User: How can a small helical protein grip a site where exposed strands, carrying valines and serines, lie among acidic loops and charged helices? The target is the Mce-associated membrane protein of Actinomyces oris, possibly just one domain of it.

Target sequence: MASIPKDLDAEQSQVIKAYVDYDRATWDAYRDMNGTTAVESVTTGDQYQAFKKVYDERAAAGQHVEGEASTAITSVQINPDRYSSTVTVCADETKVRLISQDGAQVPSDDLGHKISLAVSLIKNDQGWVVNYSSVESVDQC

Starting 70-residue binder: MDRRLAREFLEARERYAENASPLVQYMLSSLERLFEEVKRTGDPELERAFARAFRAFIRFVEELEAKRRQ

Folding the sequences together gives this model.
């Protein structure tokens, strides 16, 4: 994680930790291609299925990720209901590559971008988990 | 939900879903989920978030198309 906002209260810190755990689990799953169980515990069921669809497509193609994203968390907000929150991030994926089963880098206009995301989290009985994310910009952060 | 915004999204989904790259697929999937939530709730803050994400999507796919024509 490249940076985190200062002066967080305790709940905001728990939200940030949940996002960091999600970010690590998803990138590790795409790099290792050794299963998805670690992602299931950090997401809602629908978000897990969205992640798993991409994972399964890459597994079927014999692809994996190499490199690491450098992610800056730019804000965290607990919504007034206190059971949902929003984290904004800038994910620098410019050093991330998709590698085919032959060991060659997969060429794509989609790789190597800086992506700003608005990430929604919800709090369940076990803590905060990621519910969905949406891209707010490409190469603008 | 603003009917023009909804119409533009549905047209864009139809236009860009076929042969979508992984990033484009991800953006469309996120937009579709947010679109349905805006319709279900009528929440104006969700609609503004949807509009921002849709604008980012359109900018990106138009840039991709411009690059491919060169």
């Amino acid at each position: 994680m490249a940076s985190i906002p200062k002066d967080l209260d305790a709940e905001q810190s728990q939200v940030i930790k949940a996002y960091v755990d999600y970010d690590r689990a998803t990138w590790d799953a795409y790099r290792d291609m050794n299963g998805t169980t670690a992602v299931e515990s950090v997401t809602t069921g629908d978000q897990y299925q969205a992640f798993k669809k991409v994972y399964d497509e890459r597994a079927a193609a014999g692809q994996h990720v190499e490199g690491e994203a450098s992610t800056a968390i730019t804000s965290v907000q607990i919504n007034p209901d206190r059971y949902s929150s929003t984290v904004t991030v800038c994910a620098d994926e410019t050093k991330v590559r998709l590698i085919s089963q032959d060991g060659a880098q997969v060429p794509s206009d989609d790789l190597g971008h800086k992506i700003s995301l608005a990430v929604s989290l919800i709090k369940n009985d076990q803590g905060w988990v990621v519910n969905y994310s949406s891209v707010e910009s490409v190469d603008q952060c | 939900m603003d009917r023009r915004l909804a119409r533009e999204f549905l047209e864009a989904r139809e236009r860009y879903a076929e042969n979508a790259s992984p990033l484009v697929q991800y953006m469309l999937s996120s937009l579709e989920r947010l679109f349905e939530e805006v319709k279900r709730t009528g929440d104006p803050e969700l609609e503004r978030a949807f509009a921002r994400a849709f604008r980012a999507f359109i900018r990106f796919v138009e840039e991709l198309e411009a690059k491919r024509r060169q």

Model: It has to cover the nonpolar patches while giving buried polar groups new partners. All structures and outcomes here are computed estimates that only experiments could confirm. Each mutant is compared with the parent sequence, meaning the best binder so far.

User: Does P22->N/Y26->Q make the predicted association less stable?

Model: Yes, it becomes less stable. Both positions lie in binder helix 2, where P22 grazes target D110 and Y26 hydrogen-bonds to target S133 and rests on V135. The mutant has no reliable pose, so its contacts are unknown.

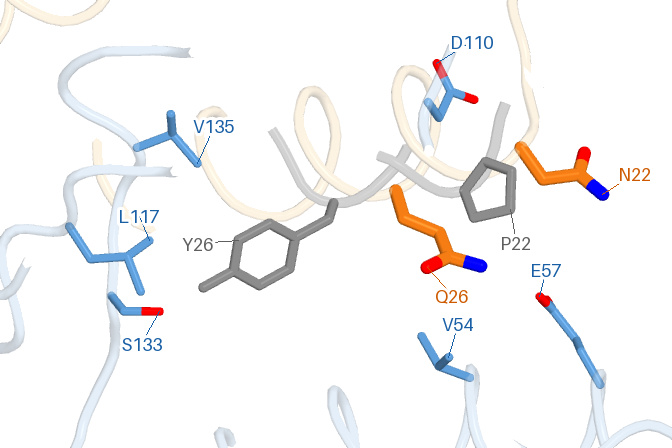
Y26->Q/P22->N overlaid on the parent pose, with old side chains gray, new ones orange, and target residues, including D110, S133 and V135, blue. Here and below, any dashes link polar atoms that lie close in one sampled model; some don't hold up in repeat predictions, and the text doesn't count them.

User: Would P22->A/M27->F/A53->V/Q70->S make the binder better?

Model: Probably not; it looks worse. The main contact at stake is binder M27, in helix 2, against target V135, since the other three positions touch little or nothing. With no dependable pose, the cause is unclear.

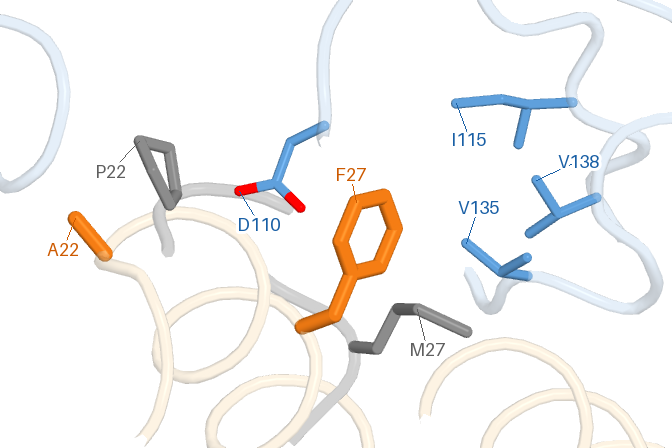
M27->F/P22->A overlaid on the parent pose near target D110 and V135.

User: Is S21->K/Y26->W/R33->Q/K67->M predicted to improve on the parent sequence?

Model: No, it is a step backward, with an uncertain pose. Three hydrogen-bonding binder residues change together: loop residue S21 bonds to target D110, Y26 to target S133, and helix 2 residue R33 to target Q47 and the N131 backbone. Disturbing any of them could matter.

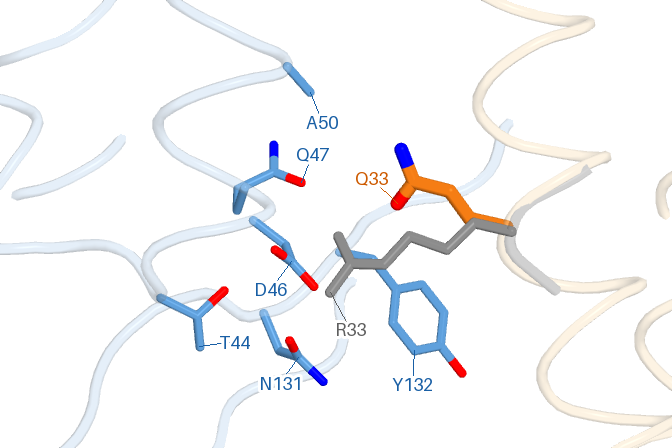
R33->Q overlaid on the parent pose near target Q47 and N131.

User: Does L23->Y/S30->N/R33->H/A53->L destabilize the modelled complex?

Model: Yes, and no clear pose emerges. In helix 2, binder L23 lies against target D110 and I115, while S30 bonds to the target S133 backbone. Larger side chains may crowd these spots, and histidine lacks the reach of binder R33.

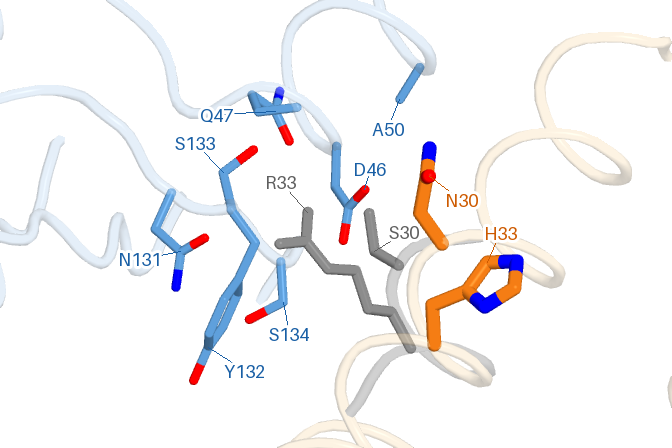
R33->H/S30->N overlaid on the parent pose near target Q47, N131 and S133.

User: Would P22->N/M27->F/L34->N/A49->E make a better binder?

Model: Probably, yes, by a wide margin, and it becomes the parent sequence. Binder N22 hydrogen-bonds to target K53, E57 and D110, and its backbone also bonds to D110. An amide can both donate and accept, which suits this mix of charges, whereas proline has no donor at all. Binder F27 extends methionine's single contact across the target strand from V135 to V138, and L23 now reaches V138 too.

In exchange, binder position 34 leaves target Y132, and binder S30 and R33 lose their original hydrogen bonds. Binder E49 makes no lasting contact. N22 and F27 each appeared in an earlier losing mutant, so the gain may depend on the combination.

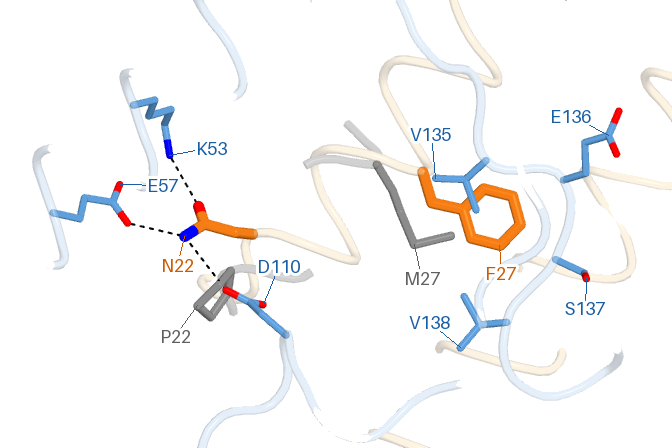
M27->F/P22->N beside target K53, E57, D110 and V135 through V138.

User: Is N22->A/R68->K expected to be an improvement?

Model: No, it is a large step backward, without a trustworthy pose. Lysine keeps the charge that binder R68, in helix 3, pairs with target D109. Alanine cannot make the side-chain hydrogen bonds of binder N22, so it is the likelier culprit.

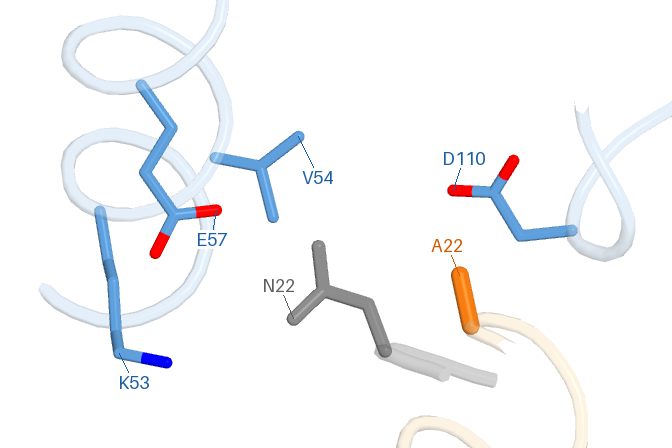
N22->A beside target K53, E57 and D110.

User: Does E14->R/N22->A/F27->V/E49->N lower the computed stability of the complex?

Model: Yes, sharply, and the pose is unresolved. Binder positions 14 and 49 have no steady partners, so the loss probably comes from removing the N22 amide, shrinking the F27 ring that covers the target strand, or both.

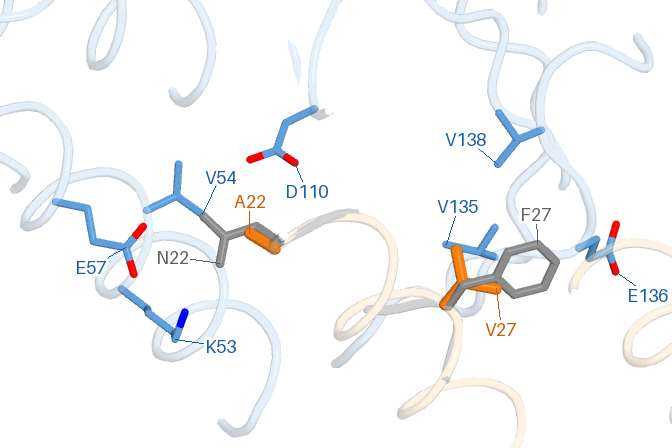
N22->A/F27->V overlaid on the parent pose near target K53, E57, D110 and V135.

User: Would S21->D/N22->P/F27->M/R59->E improve the binder?

Model: Probably not; it looks far worse and has no convincing pose. Binder positions 22 and 27 revert to their starting residues, and R59, which rests on target Q140 from helix 3, reverses charge. Aspartate at binder position 21 may also repel target D110.

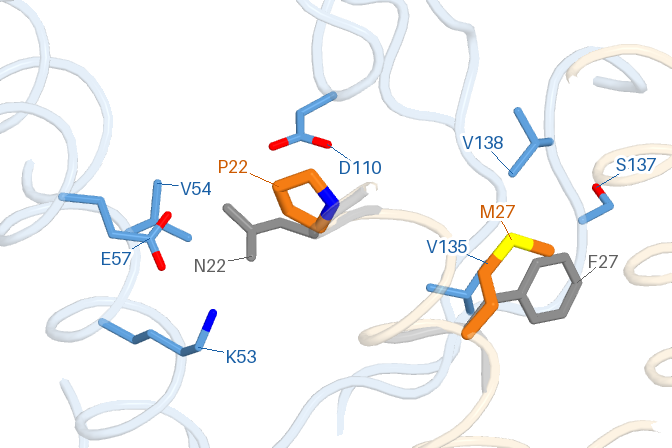
N22->P/F27->M overlaid on the parent pose near target E57, D110, V135 and V138.

User: Is Y26->Q/R68->K predicted to beat the parent sequence?

Model: Yes, it is an improvement, and both replacements carry forward. Binder K68 keeps the salt bridge to target D109. Binder Q26 only brushes target V135, where tyrosine lay against L117, S133 and V135, so the contacts do not explain the gain. Both replacements appeared in losing mutants before, which shows how much their company matters.

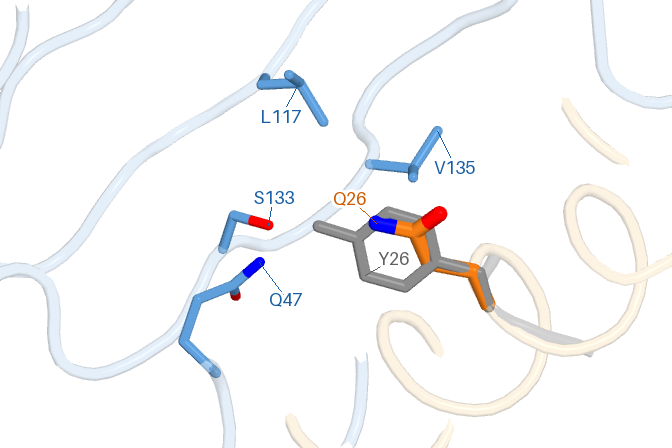
Y26->Q beside target L117, S133 and V135.

User: Does S21->P make the modelled association less stable?

Model: Yes, it does. Proline in this binder loop leans on target D109 but gives up serine's hydrogen bond to D110, while binder F60 gains contact with target H113. Because this is a lone replacement, it suggests that the hydrogen bond, or serine's flexibility, outweighs the added packing.

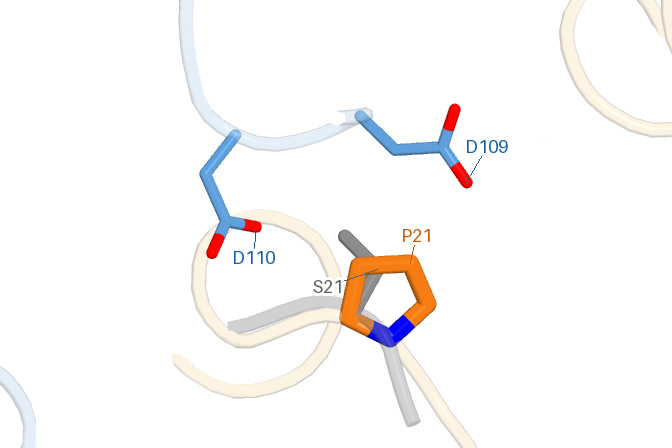
S21->P beside target D109 and D110.

User: Would L23->N/F27->R/R33->Q/F60->R give a better binder?

Model: Probably not; it looks much worse, with no reliable pose. Binder L23, F27 and helix 3 residue F60 all meet target V138, and making them polar plausibly dismantles that nonpolar cluster. Glutamine also cannot keep the salt bridge that binder R33 now forms with target D46.

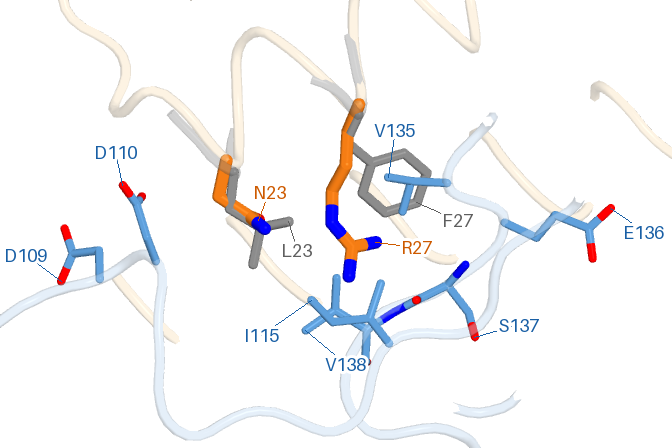
L23->N/F27->R overlaid on the parent pose near target I115, V135 and V138.

User: Is R33->H/F60->I a predicted improvement?

Model: No, it is a major setback, and the pose is uncertain. Histidine is shorter and mostly neutral, a poor substitute for binder R33 against target D46 and Y132. Isoleucine may also cover target V138 less well than the ring of binder F60.

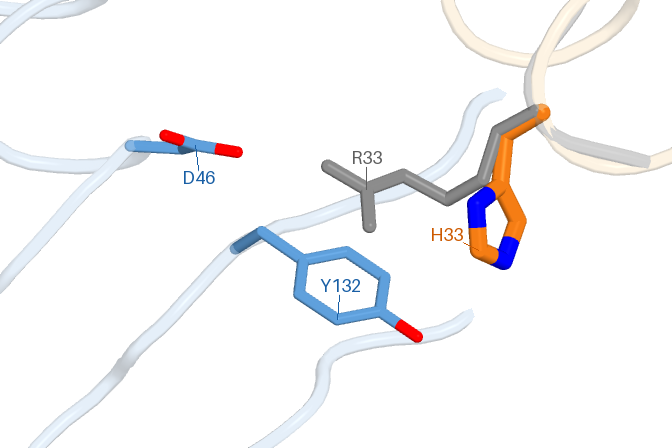
R33->H overlaid on the parent pose near target D46 and Y132.

User: Does N22->K/F27->L/A53->R/R59->Y destabilize the predicted complex?

Model: Yes, greatly, despite new salt bridges from binder K22 to target E57 and from binder R53, in helix 3, to target E136. Position 22 loses its side-chain hydrogen bonds to target K53 and D110, binder L27 misses target E136, and binder Y59 leaves target Q140. Binder S30 trades packing for hydrogen bonds, and R33 loses its bridge to target D46. The new charge pairs apparently cannot repay these losses.

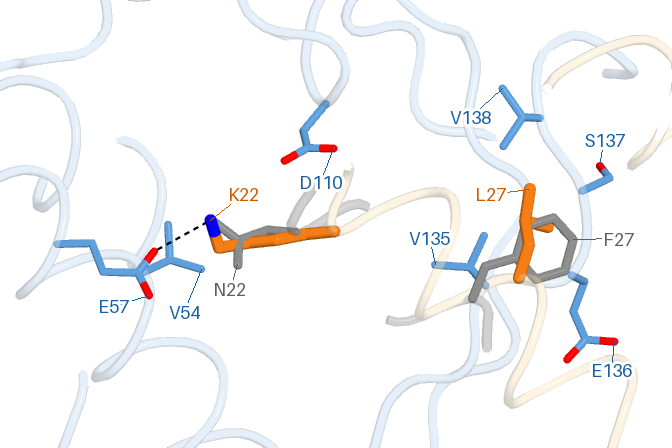
N22->K/F27->L beside target E57, D110 and V135 through V138.

User: Would F27->L/F60->M make the binder better?

Model: Probably not; it looks far worse and finds no dependable pose. Both binder positions stay nonpolar but lose their rings, so the target surface around V138 seems to need shape as well as hydrophobicity.

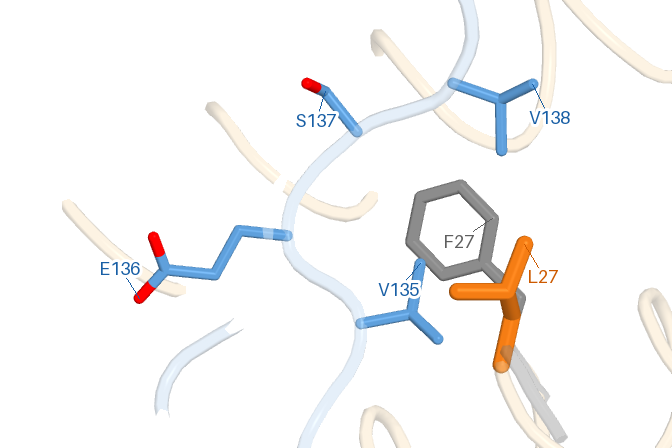
F27->L overlaid on the parent pose along target V135 through V138.

User: Is R59->I/F60->L expected to improve on the parent sequence?

Model: No, it falls far behind. The binder adopts a different pose, in which neither new residue holds a contact. The old pair, resting on target Q140 and V138, may help seat helix 3.

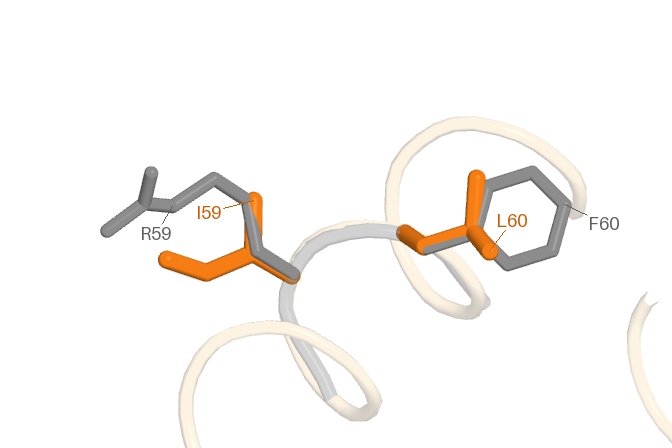
F60->L/R59->I with the parent binder overlaid on the new pose, and no target residue close enough to draw.

User: Does L46->D make the computed association less stable?

Model: No, it becomes more stable, and this replacement is kept. Binder position 46, in helix 3, has no steady target contact before or after. Binder F60 gains target H113, but it also did so in the weaker S21->P mutant. The contacts leave this gain unexplained, and an indirect effect on the helix is only a guess.

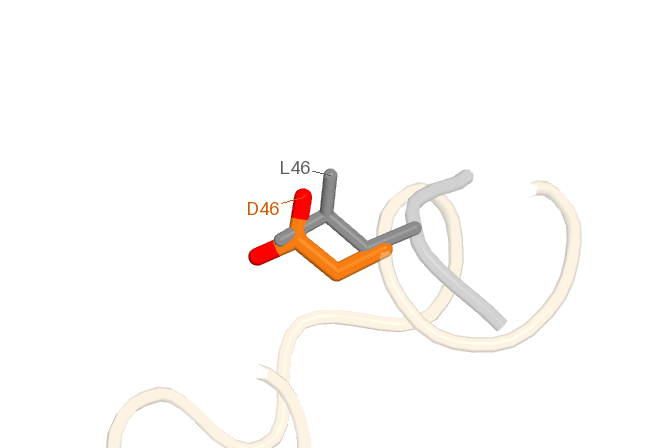
L46->D, with no target residue close enough to draw.

User: Would N22->Q/F27->D/R33->L/A56->L make a better binder?

Model: Probably not; it looks much worse, without a clear pose. The binder's amide at 22 lengthens, a charge replaces the ring facing target V135 and V138, and the partner for target D46 disappears. Leucine may also crowd target S137, where binder A56 sits. These effects cannot be separated.

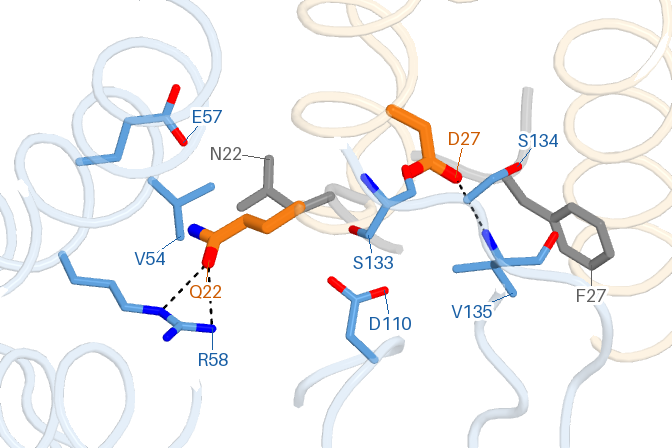
N22->Q/F27->D beside target E57, D110 and V135.

User: Which design comes out best, and what does this target want?

Model: The best carries P22->N/Y26->Q/M27->F/L34->N/L46->D/A49->E/R68->K. It is predicted to be far better than the start, with a confidently modelled interface.

Final binder: MDRRLAREFLEARERYAENASNLVQQFLSSLERNFEEVKRTGDPEDEREFARAFRAFIRFVEELEAKKRQ

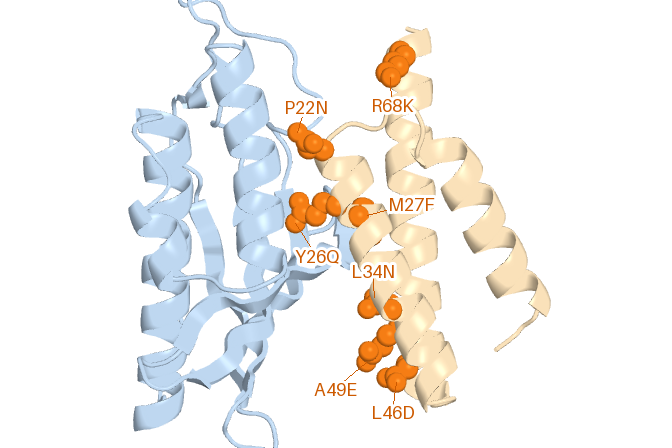
The whole final complex, with the target pale blue, the binder pale orange, and side chains that differ from the start as orange spheres.

The predictions favor a nonpolar center with well-matched polar edges. At the center, binder F27 lies along target V135 through V138, F60 covers target H113 and V138, and L23 meets both of those and I115. Small binder residues, S30 and A56, sit close against the strand.

At one edge, binder S21 bonds to target D110, N22 links target K53, E57 and D110, and Q25 also bonds to K53. Elsewhere, binder R33 pairs with target D46 and rests on Y132, while R59 lies against target Q140. Binder E63 sits near the like-charged target D139, a possible weakness that remains untested.

The predictions argue against proline at binder position 21, losing the asparagine at 22 or the arginine at 33, and putting aliphatic or charged side chains in place of the rings at 27 and 60. Except for the proline, that evidence comes from combined replacements, so it supports the overall arrangement more firmly than any single position.